# Side-chain swaps in a nanobody against CD70

The target is the THD domain of human CD70 antigen: DVAELQLNHTGPQQDPRLYWQGGPALGRSFLHGPELDKGQLRIHRDGIYMVHIQVTLAICSSTTASRHHPTTLAVGICSPASRSISLLRLSFHQGCTIASQRLTPLARGDTLCTNLTGTLLPSRNTDETFFGVQWV

The starting nanobody, numbered sequentially like the target, is: EVQLVESGGGLVQPGGSLTLSCAASGFTVSDFLMAWYRQAPGKKRELVAGIFEDGYTYYMDSVKGRFTISRDNAKNSVYLQMNSLRAEDTAVYYCAAFQVSPLRPLSVIKYWGQGTLVTVSS

In silico complex, binder last:
């Protein structure tokens, strides 16, 4: 089971979620096992996964990233509610790019959500903003 | 040379208890995510329980409350205490070790043991 996703769009009004896309029609992105459900990644097989994310902010300098309203990136299980948990929580206080990865157990039916909170927008370049999982 | 060697499997009655051991060599268990998996006849191998480098433990719902994973760093070993055993717990149990590779991007180091058989039968 493996997925490598590129950014589709940010959420509308007051929605901090990032929405993802993937598949052979989109070039370098792909899904084998996991699926996208309304732009969010859904897991079909229980196991330990490596979860990875990189987000680069589109219009960003180190001074704007660290000031009054720091931009934060969060990855977690957002559904089902009984399994909701934060997996990664990171702030752009020192720069314009965050790349992070961790091993975590995931269960069949888990949905992973990604939130970018703050005033800055993510880059849409596929080598700067991407999200994926790898069954271990 | 890296090795994971499981022991402690055997035949046990329903409701009984058994302790599995996993002795590691060639790496330090506290640097890895250590896990127990099991494979019943005719079924896919499934995750049972794990212990992270920092000591955080997790369990699949089917074993939560009955099984306990633990680690002894001085003996470089991991254990699975299995209580209230049921027939559906019959399987070959495998010890595994995982670490995000520091040298290759998006890569995981994986080590597996040979397995130890647990049979729960009247």
């Amino acid at each position: 089971d493996v997925a490598e996703l590129q950014l589709n769009h940010t959420g509308p009004q007051q929605d901090p979620r990032l929405y993802w896309q993937g598949g052979p029609a989109l070039g370098r992105s792909f899904l084998h096992g996991p699926e996208l459900d309304k732009g969010q990644l859904r897991i079909h097989r229980d196991g330990i996964y490596m979860v990875h994310i990189q987000v680069t902010l589109a219009i960003c300098s180190s001074t704007t990233a660290s000031r009054h309203h720091p931009t934060t990136l969060a990855v977690g299980i957002c559904s089902p509610a009984s399994r909701s948990i934060s997996l990664l929580r990171l702030s752009f206080h020192q720069g314009c790019t965050i790349a992070s990865q961790r091993l975590t157990p995931l269960a069949r039916g888990d949905t992973l959500c990604t939130n970018l909170t703050g005033t800055l927008l993510p880059s849409r370049n596929t080598d700067e903003t991407f999200f994926g999982v790898q069954w271990v | 040379e890296v090795q994971l060697v499981e022991s402690g499997g055997g035949l046990v009655q329903p409701g009984g208890s058994l302790t599995l051991s996993c002795a590691a060599s060639g790496f330090t268990v506290s640097d890895f995510l250590m896990a127990w998996y099991r494979q019943a006849p005719g079924k896919k191998r499934e995750l049972v329980a794990g212990i992270f480098e920092d000591g955080y433990t997790y369990y699949m719902d089917s074993v939560k409350g009955r099984f306990t994973i633990s680690r002894d760093n001085a003996k470089n070993s991991v254990y699975l205490q299995m209580n209230s055993l049921r027939a559906e717990d019959t399987a070959v149990y495998y010890c595994a070790a995982f670490q995000v590779s520091p040298l290759r991007p998006l890569s995981v180091i994986k080590y597996w043991g040979q397995g130890t058989l647990v049979t729960v039968s009247s």

All structures and outcomes here are computed predictions, untested by experiment.

## 1. F98M

Q: Would one expect the F98M variant to bind CD70 less well than the starting design?

A: Yes, far weaker binding is expected. Phe98, in the binder's CDR3 loop, rests against target Ile48 and Val136, and with methionine there is no reliable placement for the nanobody. A flexible chain may be a poor substitute for a broad, rigid ring. Phe98 stays.

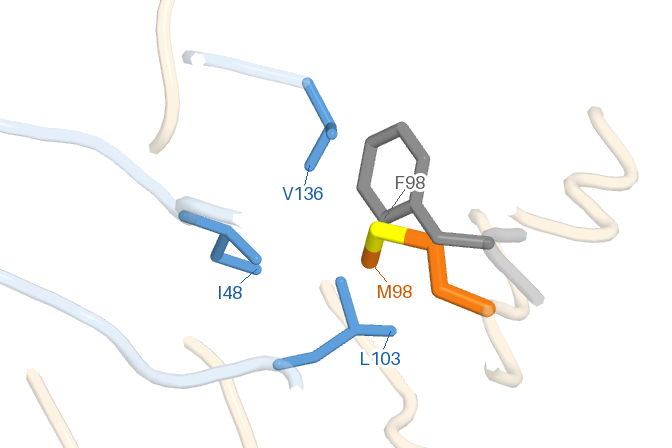
F98M beside target Ile48, Leu103 and Val136, with the old side chain gray, the new one orange and target residues blue. The close-ups each come from a single predicted structure, whose polar contacts are dashed; a bond that most other predictions lack is treated as absent in the text.

## 2. S107F

Q: Would S107F help or hurt the predicted interaction?

A: Neither, really. Ser107 in CDR3 only grazes target Met50, and phenylalanine finds no lasting contact. Added hydrophobic bulk seems to offer little without a surface to cover, and the swap is left behind.

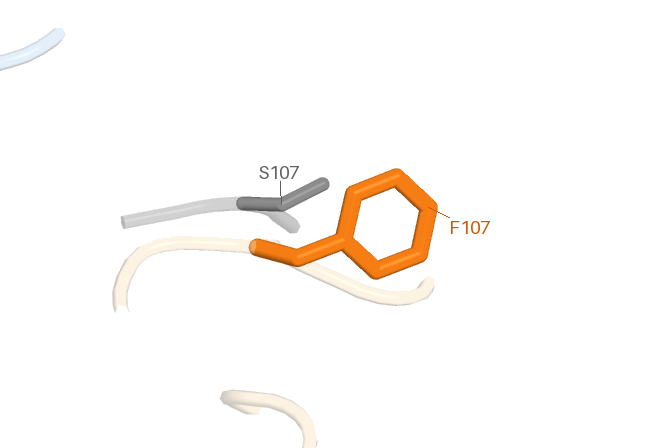
S107F, with no target residue near enough to draw.

## 3. V100L

Q: Does V100L undermine what the starting design already does well?

A: No, it is predicted to build on it. Val100 in CDR3 meets target Met50, Gln101 and Leu103, whereas leucine trades Met50 for Arg102. Elsewhere, binder Arg45 gains a backbone hydrogen bond to target Arg45. Leucine's extra reach may suit this strand of the target, and the variant becomes the current lead.

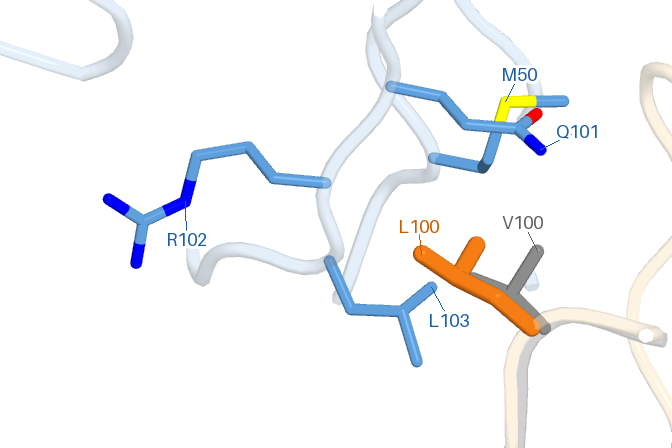
V100L with target Met50, Gln101, Arg102 and Leu103.

## 4. F98I

Q: Could F98I weaken the modelled interaction?

A: Yes, it likely does. Isoleucine keeps target Val136 but exchanges Ile48 for Leu103, while binder Val108 loses its own contact with that leucine. Binder Lys44 also nears the like-charged target Arg45. Together with F98M, this suggests that the ring's shape matters beyond its hydrophobicity, and Phe98 is kept.

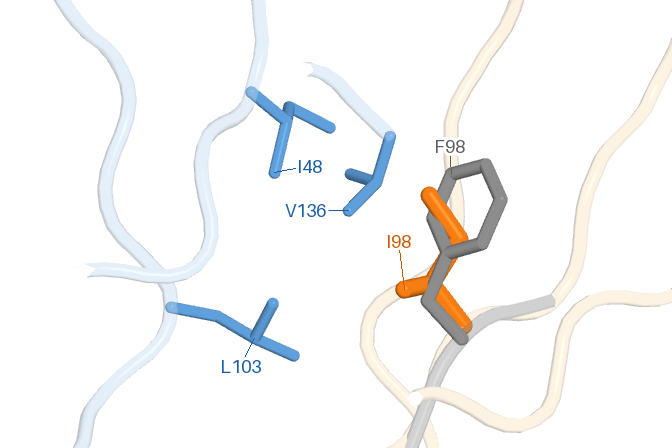
F98I with target Ile48, Leu103 and Val136.

## 5. Q99R

Q: Should Q99R be avoided?

A: No, it slightly boosts predicted binding and joins the current lead. Glutamine and arginine at this CDR3 position both merely brush target Leu103. The swap adds a positive charge, but the contacts do not explain the gain.

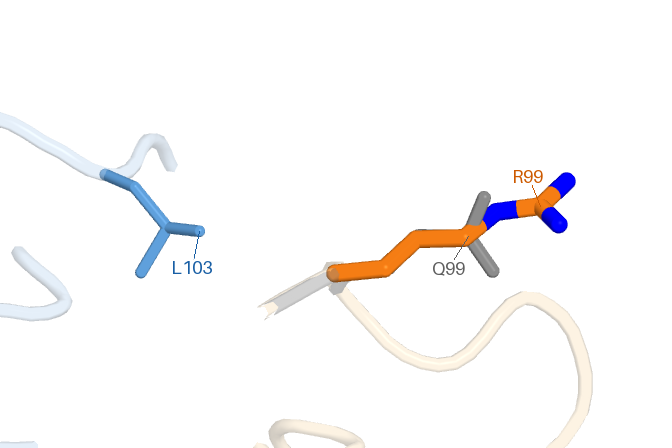
Q99R with target Leu103.

## 6. L106G

Q: Does predicted binding survive L106G intact?

A: Yes, essentially intact. Leu106 in CDR3 lies against target Met50 and His52, while glycine only skims Met50 and Gln101. The nanobody shifts, so that its Val108 leaves target Met50 and Val136, its Leu33 reaches target Thr104 and Pro105, and its Leu47 also meets that proline. The new contacts may offset the losses, but the current lead keeps Leu106.

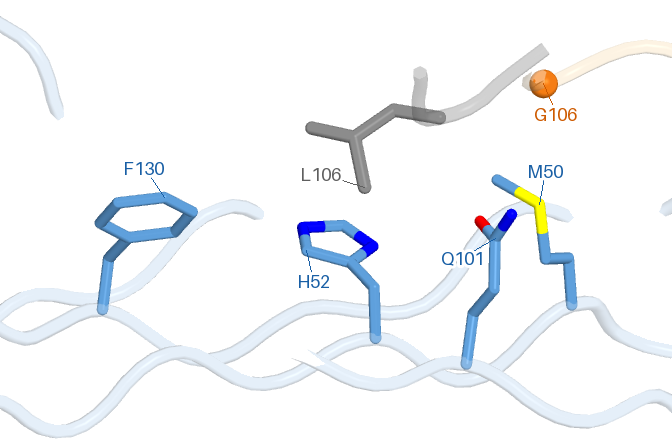
L106G with target Met50, His52, Gln101 and Phe130.

## 7. K110F

Q: Would one expect the K110F variant to bind less well than the current lead?

A: Yes, much weaker binding is expected. Lys110 in CDR3 leans on target Val136, and phenylalanine leaves the binding mode uncertain. Lysine offers a slim hydrocarbon stem with a water-loving tip, a combination the ring presumably cannot replace. Lys110 stays.

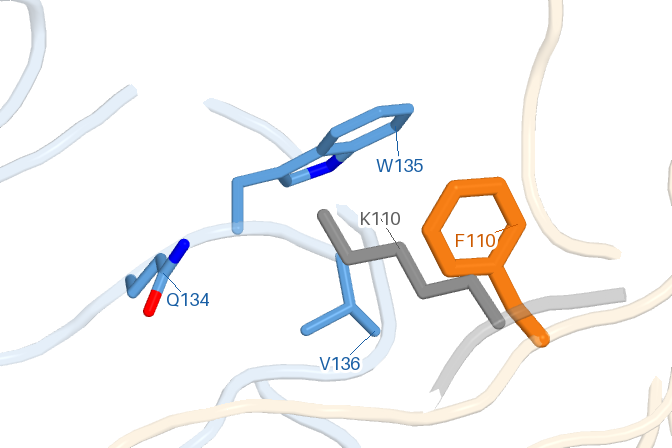
K110F with target Gln134, Trp135 and Val136.

## 8. L100V

Q: Would L100V help or hurt the predicted interaction, now that the binder carries Arg99?

A: Hurt. Here both side chains touch target Met50, Gln101 and Leu103, so the local contacts do not explain the drop. With valine, the binder gains some packing elsewhere, but its Lys44 approaches target Arg45, a possible repulsion. Leu100 is retained.

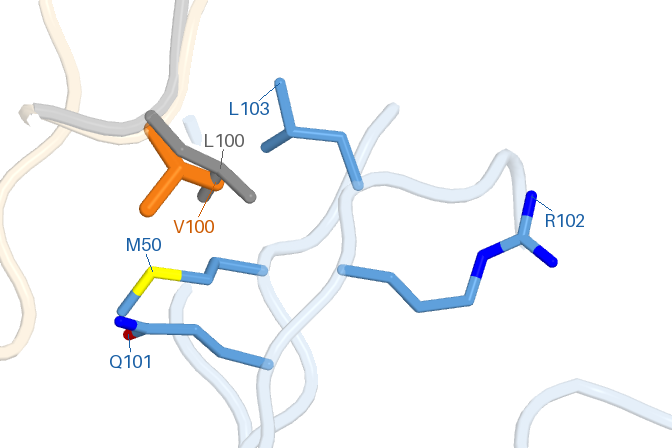
L100V with target Met50, Gln101, Arg102 and Leu103.

## 9. L33Y

Q: Does L33Y undermine what the current lead already does well?

A: Yes, it is predicted to undermine it severely. Leu33 in CDR1 sits against target Ile48 and Leu103, and the tyrosine variant has no dependable docked position. A large ring with a polar hydroxyl probably fits this hydrophobic patch poorly. The swap is dropped.

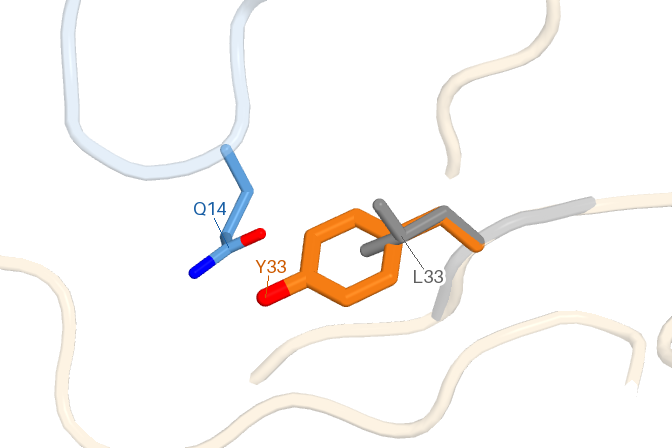
L33Y, with the old binder laid onto the new pose and target Gln14 drawn.

## 10. P105I

Q: Could P105I in the binder weaken the modelled interaction?

A: Yes, it likely weakens it. This CDR3 proline has no consistent contact with CD70, and isoleucine only just reaches target Gln101. Binder Tyr37 gains a hydrogen bond to the backbone of target Val136, while binder Lys44 nears target Arg45. Proline restricts the backbone and may help by shaping the loop. It remains in place.

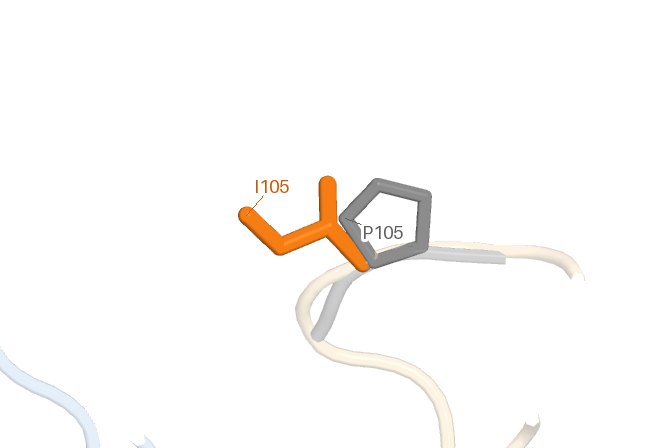
P105I, with no target residue near enough to draw.

## 11. L100Y

Q: Should L100Y be avoided?

A: Yes, predicted binding drops sharply. Binder Leu100 fits against target Met50, Gln101 and Leu103, but with tyrosine no trustworthy complex emerges. A site that accepts valine and leucine may lack room for a long, rigid aromatic group. The current lead is unchanged.

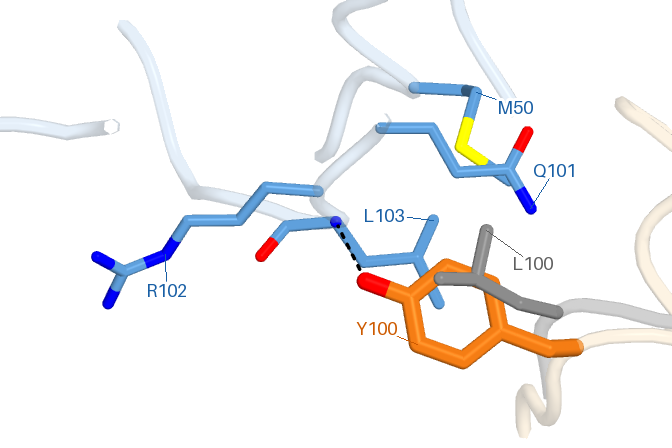
L100Y with target Met50, Gln101, Arg102 and Leu103.

## 12. Y58F

Q: Does predicted binding survive Y58F intact?

A: Yes, and it improves. Tyr58 in CDR2 rests on target Pro105, and phenylalanine keeps that contact while also reaching target Ile48. Removing the hydroxyl plausibly lets the ring settle more closely onto these nonpolar side chains. This variant becomes the current lead.

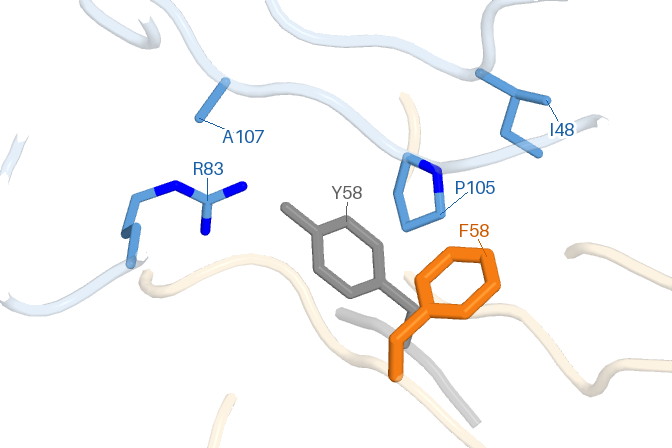
Y58F with target Ile48, Arg83, Pro105 and Ala107.

## 13. F52L

Q: Would one expect the F52L variant to bind less well than the current lead?

A: No, comparable binding is expected. Phe52 in CDR2 covers target Leu103 and Pro105, whereas leucine lightly touches Arg102 and Pro105. Binder Leu33 loses target Leu103, but binder Leu100 gains target Arg102, and the backbone hydrogen bond of binder Leu106 moves from target Gln134 to Gln101. These changes may balance out, and Phe52 stays.

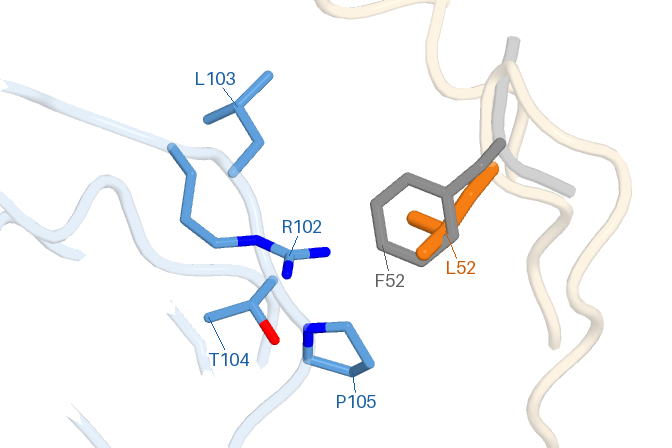
F52L with target Arg102, Leu103, Thr104 and Pro105.

## 14. R99E

Q: Would R99E help or hurt the predicted interaction?

A: Hurt, and badly. Binder Arg99 hardly meets target Leu103, yet with glutamate the nanobody cannot be placed with any certainty. So faint a contact cannot explain the loss. Arginine ranking above glutamine, with glutamate far behind, suggests an effect of charge, perhaps on loop shape. Arg99 is kept.

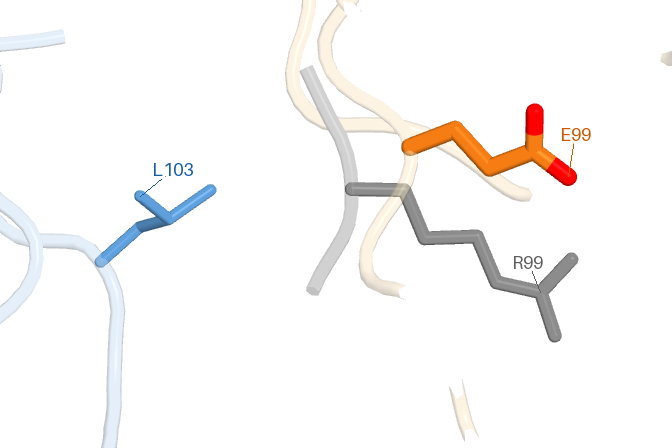
R99E with target Leu103.

## 15. F58L

Q: Does F58L undermine what the current lead already does well?

A: Yes, it is predicted to. Binder Phe58 spans target Ile48 and Pro105, while leucine holds only the proline. Packing rearranges elsewhere, and binder Leu106 loses its backbone hydrogen bond to target Gln134. The ring seems better able to bridge the two target side chains, and it stays.

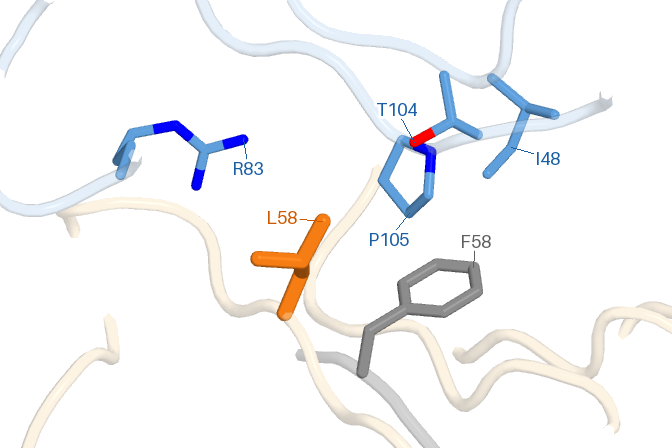
F58L with target Ile48, Arg83, Thr104 and Pro105.

## 16. L100V

Q: Could L100V weaken the modelled interaction, now that the binder carries Phe58?

A: Unlikely; it should stay similar. Both side chains contact target Gln101 and Leu103. The same swap was unfavorable before Y58F, so leucine's advantage appears to depend on the rest of the interface. The current lead keeps Leu100.

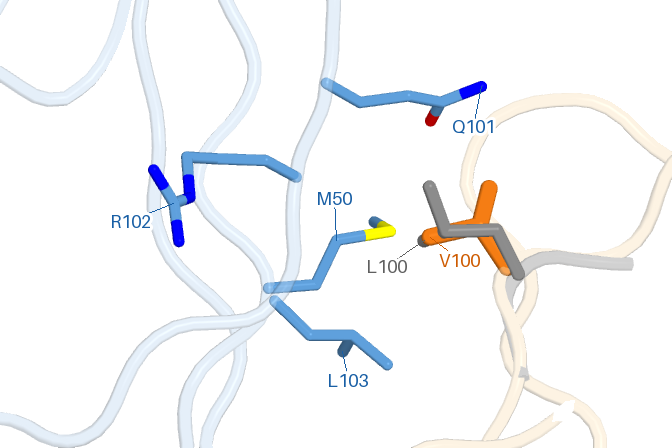
L100V with target Met50, Gln101, Arg102 and Leu103.

## 17. F52N

Q: Should F52N be avoided?

A: Yes, predicted binding drops. Asparagine gives up the ring's contacts with target Leu103 and Pro105 and only grazes Arg102. Binder Phe58 loses target Ile48, and binder Leu106 loses its hydrogen bond to target Gln134. New salt bridges from binder Glu53 and Asp54 to target Arg102 apparently fail to compensate, and the swap is set aside.

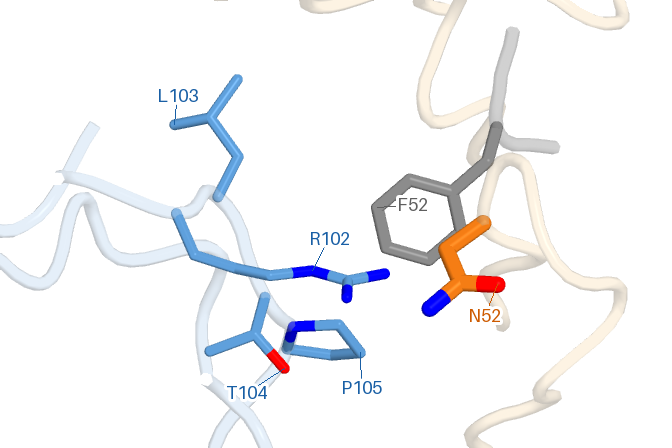
F52N with target Arg102, Leu103, Thr104 and Pro105.

## 18. L33I

Q: Does predicted binding survive L33I intact?

A: No, it weakens. Isoleucine keeps target Leu103 but loses Ile48. Despite some new contacts elsewhere, binder Phe52 parts from target Leu103 and the hydrogen bond to target Gln134 disappears. The two side chains are isomers, so branching closer to the backbone is the likely difficulty. The binder retains Leu33.

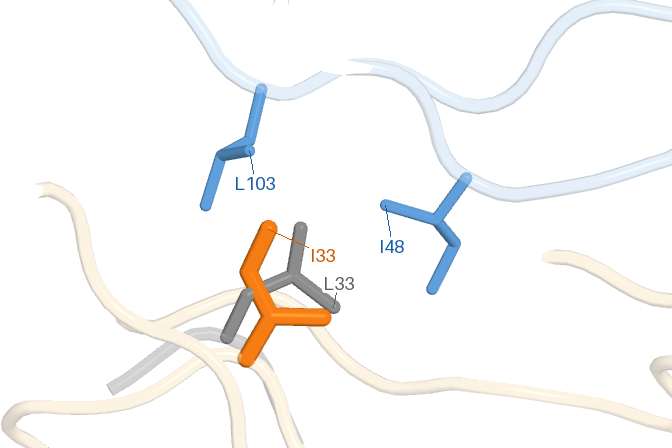
L33I with target Ile48 and Leu103.

## 19. F52Q

Q: Would one expect the F52Q variant to bind less well than the current lead?

A: No, similar binding is expected. Glutamine replaces the ring's packing with hydrogen bonds to target Arg102 and the backbone of target Leu103, and binder Leu106 switches its backbone bond from target Gln134 to Gln101. Being one carbon longer than asparagine may let glutamine reach these partners. With no clear gain, Phe52 stays.

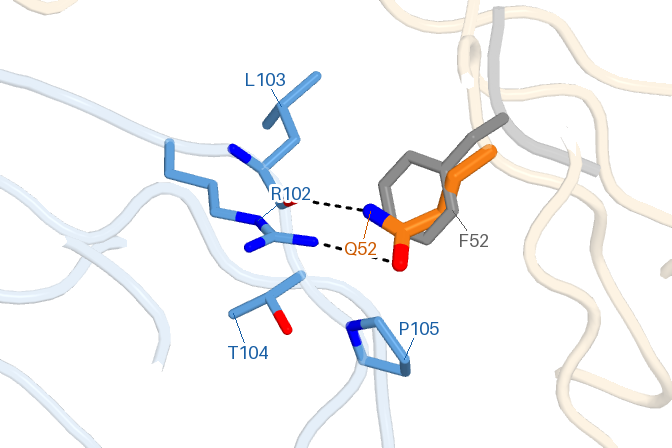
F52Q with target Arg102, Leu103, Thr104 and Pro105.

## What CD70 wants from a binder

The best design carries Y58F, Q99R and V100L, and is predicted to bind far better than the start: EVQLVESGGGLVQPGGSLTLSCAASGFTVSDFLMAWYRQAPGKKRELVAGIFEDGYTFYMDSVKGRFTISRDNAKNSVYLQMNSLRAEDTAVYYCAAFRLSPLRPLSVIKYWGQGTLVTVSS

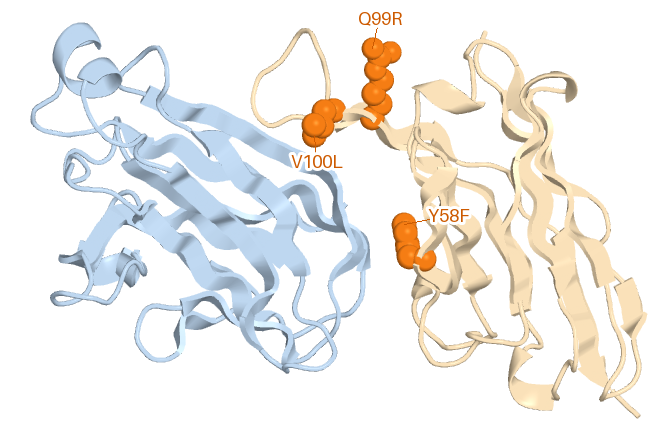
The final complex, with the target pale blue, the binder pale orange and side chains that differ from the start as orange spheres.

The predictions favor closely fitted nonpolar side chains over target Ile48, Met50, Leu103, Pro105 and Val136. Binder Leu33, Phe58 and Phe98 converge on target Ile48 alongside framework Leu47, and every alternative tried at those three positions fares worse. Binder Val108, never varied, touches target Met50, Leu103 and Val136. Position 100 suits a modest aliphatic group, with leucine matching or beating valine.

Elsewhere in CDR3, the predictions favor Lys110 against target Val136, and binder Arg99 and Pro105 despite their scant contact. There is more freedom at binder position 52, which accepts phenylalanine, leucine or glutamine, while 106 tolerates glycine and 107 phenylalanine. The swaps to avoid most, by these predictions, are tyrosine at 33 or 100, methionine at 98, glutamate at 99 and phenylalanine at 110, with a smaller penalty for asparagine at 52.